Design review of a nanobody against a MerR regulator

The starting design was a 112-residue nanobody (VHH), set against the helices of a DNA-binding MerR transcriptional regulator from Actinomycetota. All structures and binding outcomes here were computed, and none was measured. Numbering runs sequentially along each chain and follows no antibody scheme.

Target: MDETGKLLQIGDVAERVGLSLRTVRYYEEQGLLTPESRTAGGFRLFSELQVDRLALIKQMKPLGFTIQEMRELLDARDQLQAAGPDARAAARELLSRYADDAAKRCAKLQEQLRQAEGLADQLRAEAG

Starting design: EVQLVESGGGLVQAGGSLRLSCVASGITGSLFNAAWYRQPPGNERDWVATILLLDTNLADSVKGRFTVSRDNAKNTLYLQMNSLEPEDTATYYCWDFIRRIWGQGTLVTVSS

Predicted starting complex, target first:
């Protein structure tokens, strides 16, 4: 076995990552998901790779990444796996810049966490 | 080298419980975005549960019976399986969404 080959309808995709159907549909409209095929009845089918993309989107969104930034990052990850050497090199450079950016956003969240914990401690002491 | 190793499988009677573990080694950081899958004998691999940074999601067929958790200090994910039934018999695999790697699997056999 290599990877799962099961094709999923959009509702199954949404269920697996705990997002509303409306949210997943929005990300599809924004080009963050790409259907693999359609059923005879016209329903879109997605590979399980699209669940992976959504899982990453859920990690990036709280860091404040925009739709465009997420698209660029996801496309670069795809280029690392499928493209020729020049495209992979460009993708690595882009991912390196996003890794730096993500690190800065993480540091900002860590500071906010420290301040929030201080507030929680103060309130707990007041309640007494 | 990044590896996922599942353990905790075995033979159990219907109604029993098992806890599976998935230990990640060779990674920097934690195993944040992962899933449990299972492959019943002679069948395709089916999704069981997803564990993400802030939430978990379970397949309808296991809701109320299975739970997922993580221990970040040990880089370990858990699948707690209660009220096991013979249809839960399968090889259970863990999957890392980010690194796109599978574990080797651990066999669970539920006898009636």
């Amino acid at each position: 076995m290599d990877e799962t080959g099961k094709l999923l309808q959009i509702g199954d995709v949404a269920e697996r990552v705990g997002l509303s159907l409306r949210t997943v549909r929005y990300y599809e409209e924004q080009g963050l998901l790409t259907p693999e095929s359609r059923t005879a009845g016209g329903f879109r089918l997605f590979s399980e790779l699209q669940v992976d993309r959504l899982a990453l989107i859920k990690q990036m969104k709280p860091l404040g990444f925009t739709i465009q930034e997420m698209r660029e990052l996801l496309d670069a990850r795809d280029q690392l796996q499928a493209a020729g050497p020049d495209a992979r090199a460009a993708a690595r450079e882009l991912l390196s810049r996003y890794a730096d950016d993500a690190a800065k956003r993480c540091a900002k969240l860590q500071e906010q966490l420290r301040q929030a914990e201080g507030l929680a401690d103060q309130l707990r002491a007041e309640a007494g | 080298e990044v590896q996922l190793v599942e353990s905790g499988g075995g033979l159990v009677q219907a109604g029993g419980s098992l806890r599976l573990s998935c230990v990640a080694s060779g990674i920097t950081g934690s195993l944040f975005n992962a899933a449990w899958y299972r492959q019943p004998p002679g069948n395709e691999r089916d999704w069981v549960a997803t564990i993400l940074l802030l939430d978990t999601n379970l397949a309808d067929s296991v809701k109320g019976r299975f739970t997922v958790s993580r221990d970040n200090a040990k880089n370990t994910l858990y699948l707690q399986m209660n009220s096991l039934e013979p249809e839960d018999t399968a090889t259970y695999y863990c999957w890392d969404f980010i690194r796109r790697i599978w574990g080797q699997g651990t066999l669970v056999t539920v006898s009636s």

The nanobody's framework lay along the target's N-terminal region, where binder D46 paired with K6 and binder Y37 hydrogen-bonded to R16 and E48. CDR2 lay against target R16, V17 and K58. From CDR1, N33 reached target A55 and Q59, while CDR3 spanned target L49 to A55 and extended to R77 and Q81.

According to the prediction, the A59V variant bound no differently from the starting design. Both side chains at this CDR2 position only grazed target E15, so the extra bulk apparently had little to act on. The mutation was not kept.

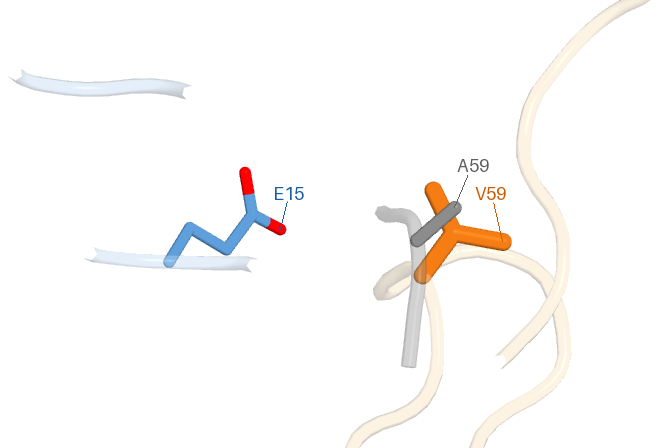
A59V near target E15, with the old side chain in gray, the new one in orange and target residues in blue. These views use one predicted model apiece and draw its polar contacts as dashes; only those that persist from model to model count as bonds in the text.

R100N was predicted to be very unfavorable for binding. In CDR3, R100 had packed against target L49 and Q81, hydrogen-bonded to Q81 and formed a salt bridge with D52, despite the like charge of target R77 nearby. The variant could not be placed reliably, perhaps because asparagine lacks both the reach and the charge.

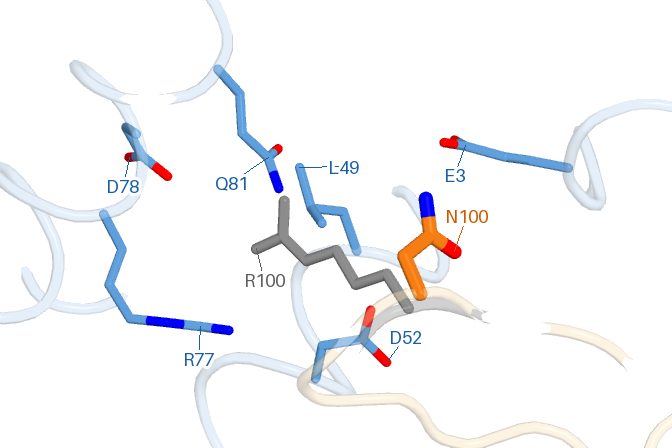
R100N laid onto the earlier pose, with target L49, D52, R77 and Q81.

With N57I, modelled binding dropped sharply. N57 in CDR2 had rested against target R16, and the variant had no dependable pose. A branched, nonpolar side chain may be a poor neighbor for that arginine.

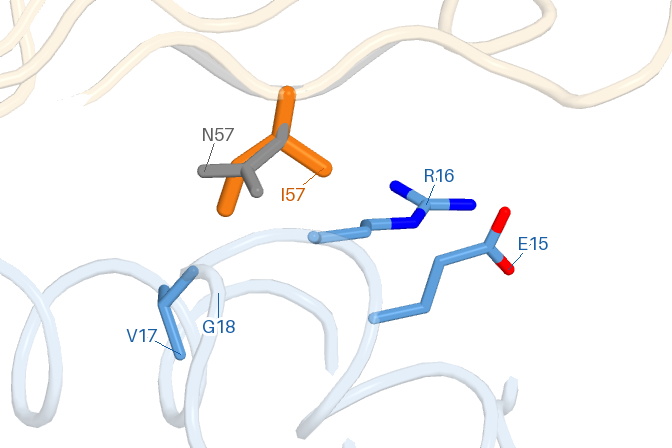
N57I laid onto the earlier pose, beside target E15 to G18.

After L58W, predicted binding improved. L58 in CDR2 had only brushed target E15, and the tryptophan made no lasting contact with the target. Elsewhere, binder Y37, W47 and F97 lost contacts with E48, E15 and V51, respectively. The contacts did not explain the gain, but this became the best design so far.

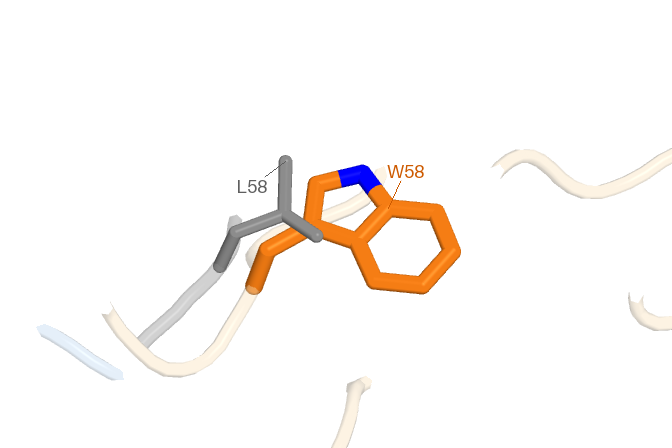
L58W, with no target residue close enough to draw.

One would expect the D55Q variant to bind much more weakly than the best design so far. D55 in CDR2 had formed a salt bridge with target K58, which neutral glutamine cannot do, and no convincing pose emerged. That charge pair probably helped hold this arrangement.

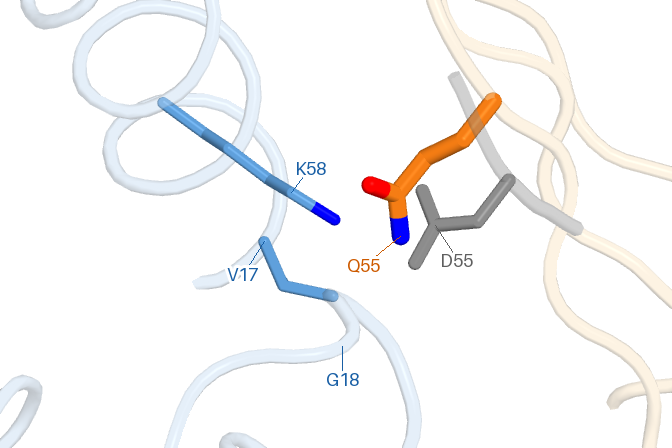
D55Q with target V17, G18 and K58.

The prediction had the T50R+D55E variant binding far worse than the best design so far. In CDR2, T50 had lightly touched target R16, whereas R50 formed a salt bridge with D52. E55 preserved the bridge to K58, and binder Y37 regained its bond to E48. These attractive pairings did not account for the loss, and neither mutation was tested alone.

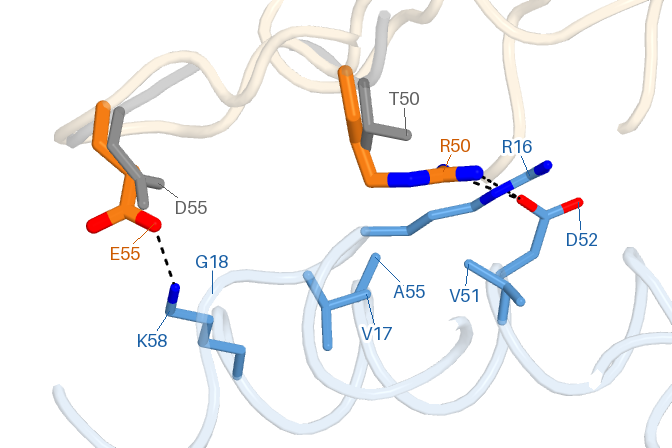
T50R+D55E with target R16, D52 and K58.

T28E was computed to be neutral for binding. Neither residue at this CDR1 position made steady contact with the target. New contacts appeared elsewhere, including a salt bridge from binder R45 to target E48, but brought no clear benefit, and the mutation was set aside.

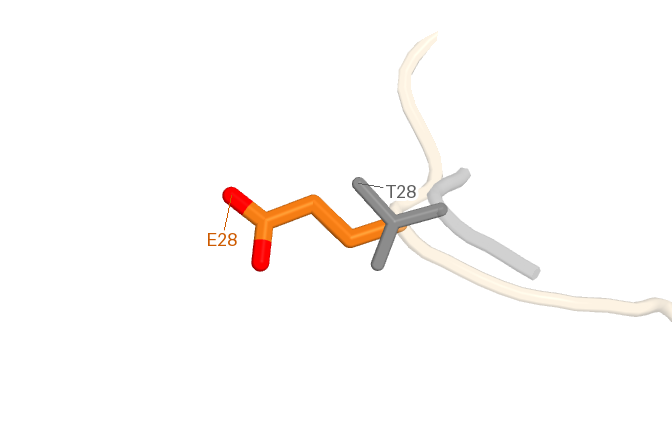
T28E, with no target residue within drawing range.

With N33S+L52D, binding fell in the model. N33 in CDR1 had hydrogen-bonded to target Q59, while the shorter serine only skimmed A55. In CDR2, L52 had packed on target A55 and K58, while aspartate lay against K58 and Q59 and formed a salt bridge with the lysine. Binder L54 gained packing and N57 lost it. The new charge pair may not have repaid the lost hydrogen bond and nonpolar contact, though the mutations could not be judged separately.

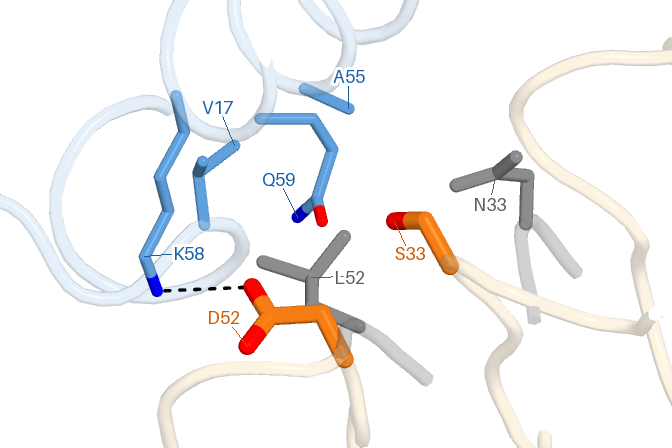
N33S+L52D with target A55, K58 and Q59.

Predicted binding improved after F97M. The CDR3 phenylalanine had packed on target D52 and A55. Methionine packed on V51 and D52, and binder N33 recovered a hydrogen bond to the backbone of A55. A flexible side chain may have fitted this helix face better than a rigid ring. The best design so far now carried L58W+F97M.

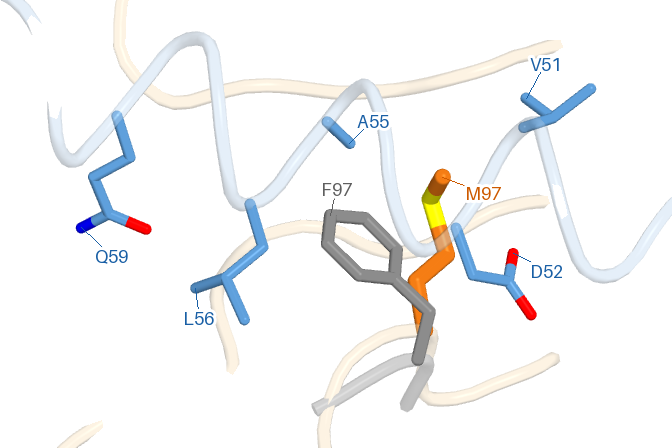
F97M with target V51, D52 and A55.

The T28E+I98L variant would be expected to bind about as tightly as the best design so far. E28 again stayed clear of the target. In CDR3, L98 kept the backbone hydrogen bond that I98 had made to target R77 and added packing on L56, while binder N33 and M97 packed on A55. These additions made no clear difference, and the pair was not kept.

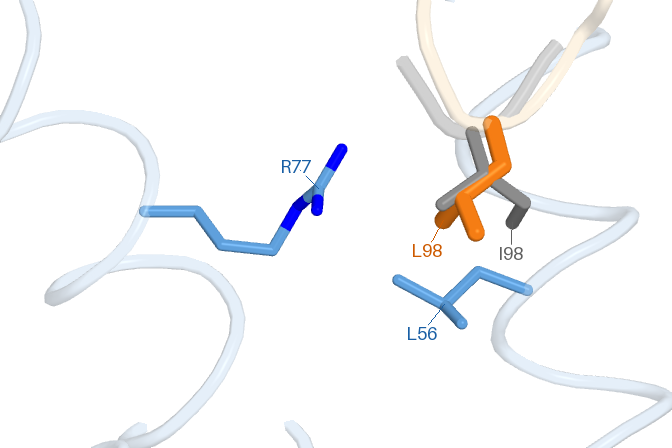
I98L from the T28E+I98L variant, with target L56 and R77.

According to the prediction, the N33F+I98L variant bound better than the best design so far. The pose shifted. Where N33 had hydrogen-bonded to target Q59 and the A55 backbone, F33 packed on L56, Q59, M60 and A102. L98 exchanged the backbone bond to R77 for packing on target L56, L73, L95 and A99. Binder S30 gained hydrogen bonds to D100 and binder F32 reached A102, while CDR2 lost contacts with R16 and the salt bridge from D55 to K58.

Covering this largely hydrophobic surface plausibly outweighed the lost polar contacts. Since I98L had brought no gain alongside T28E, the phenylalanine was probably needed, but it was never tested without the leucine. Both mutations were carried forward.

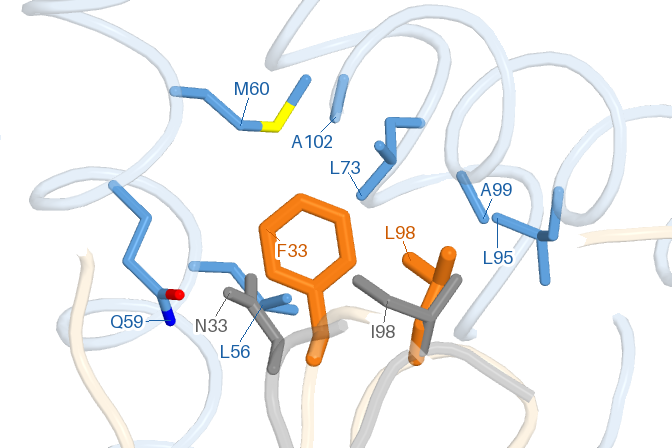
N33F+I98L with the old binder laid onto the new pose, among target L56, Q59, M60, L73, L95, A99 and A102.

F32Y was strongly unfavorable for predicted binding. F32 in CDR1 had packed on target L63, A102, A103 and C106, and tyrosine retained only A103 and C106. The pose moved, binder S30 lost its bonds to D100, and F33 came away from Q59. The added hydroxyl was probably too bulky or too polar for this nonpolar site.

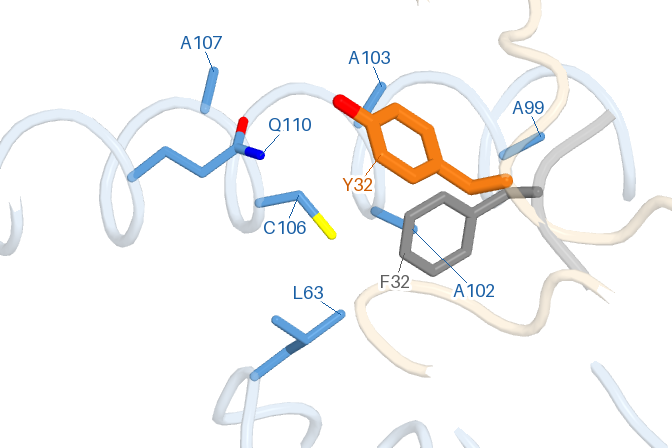
F32Y with target L63, A102, A103 and C106.

With R99S, computed binding dropped steeply. R99 in CDR3 had hydrogen-bonded to target S96, whereas serine made only glancing contact with L80. CDR2 gained a backbone bond to Q59 and recovered the K58 salt bridge, but binder S30 lost D100 and F32 lost A102. The long arginine may have helped keep CDR1 seated against that part of the target.

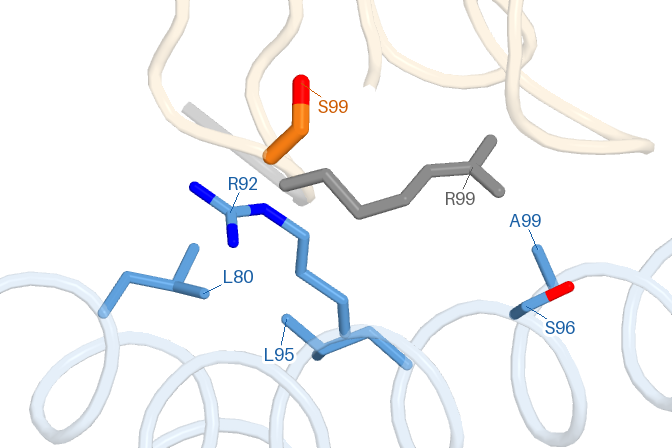
R99S with target L80, R92 and S96.

After F33L, predicted binding deteriorated greatly. The ring had lain against target L56, Q59, M60 and A102, and the leucine variant found no reliable pose. Hydrophobicity alone seemed insufficient in this arrangement, which probably relied on the ring's size and flat shape.

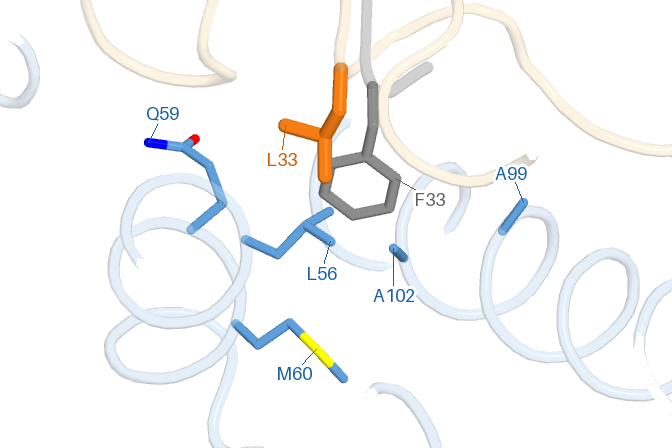
F33L with target L56, Q59, M60 and A102.

One would expect the G29H variant to bind more weakly than the best design so far. G29 in CDR1 had lightly touched target S96 and D100, and histidine only grazed D100. So small a change in contacts explained little, although glycine may have allowed a loop shape that histidine disfavors.

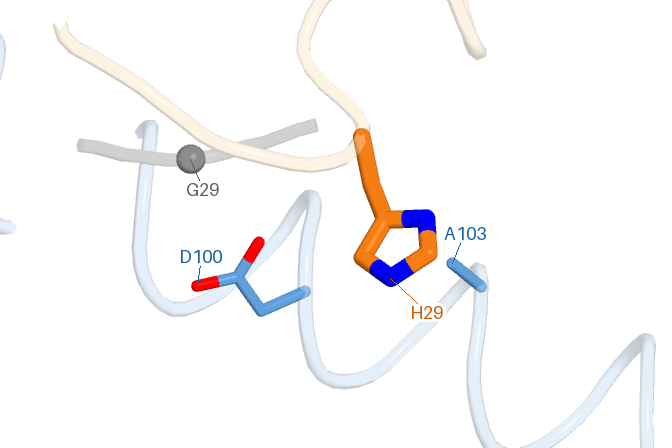
G29H with the old binder laid onto the new pose, near target D100 and A103.

The F32W+R100S variant was predicted to bind far worse than the best design so far. It replaced both the ring at the target's L63 and C106 site and the arginine that now packed on L49, R77, L80 and Q81 and hydrogen-bonded to Q81 and the R77 backbone. No trustworthy pose resulted. Either mutation could have been responsible, given the earlier results for F32Y and R100N.

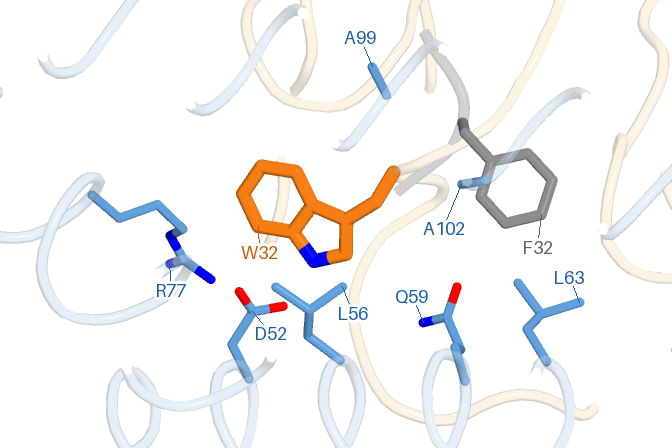
F32W from the F32W+R100S variant, with target L63, A99 and A102.

L53F was computed to be highly unfavorable for binding. L53 in CDR2 had packed on target P62, L63 and C106, and the variant's position on the target was left uncertain. A larger ring may have crowded a patch already shared with binder F32.

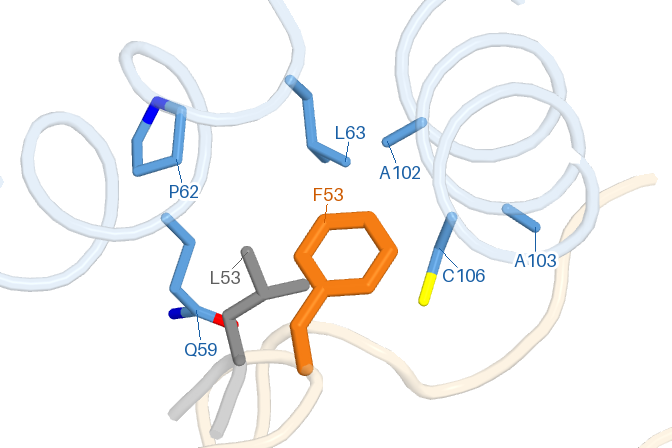
L53F laid onto the earlier pose, with target P62, L63 and C106.

The best design overall carried N33F+L58W+F97M+I98L. It was predicted to bind far better than the starting design, with a confidently modelled interface.

Final design: EVQLVESGGGLVQAGGSLRLSCVASGITGSLFFAAWYRQPPGNERDWVATILLLDTNWADSVKGRFTVSRDNAKNTLYLQMNSLEPEDTATYYCWDMLRRIWGQGTLVTVSS

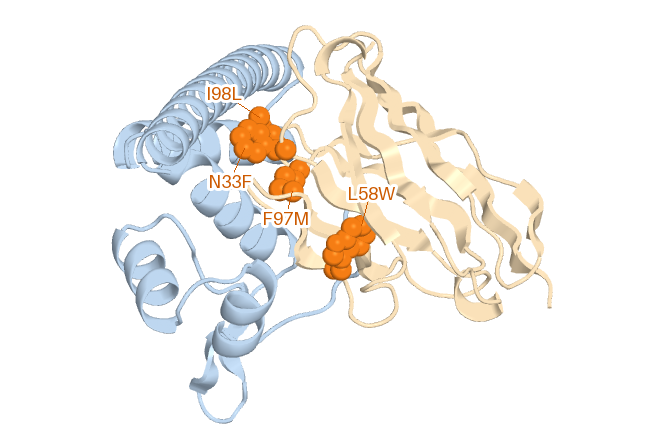
The final complex, with the target in pale blue, the binder in pale orange and the side chains that differ from the start as orange spheres.

Against this target, the predictions favored well-fitted nonpolar side chains on the helical surface. Binder F33 and L98 together covered target L56, M60, L73, L95, A99 and A102, with flexible M97 beside D52, A55 and L56. Phenylalanine at binder position 32 and leucine at 53 suited the patch around target L63 and C106. Around that core, the predictions favored long arginines at binder positions 99 and 100, reaching target S96 and the R77 to Q81 stretch, along with S30 bonded to target D100 and N57 beside target R16. They also preferred glycine at binder position 29 and tryptophan at 58, for reasons the contacts left unclear.

The predictions argued against enlarging binder F32 or L53, shrinking F33, shortening either arginine or making N57 hydrophobic. Salt bridges were an unreliable guide: binder D55's bridge to target K58 seemed important in the early pose but was absent from the final one, and variants that added bridges did not improve predicted binding.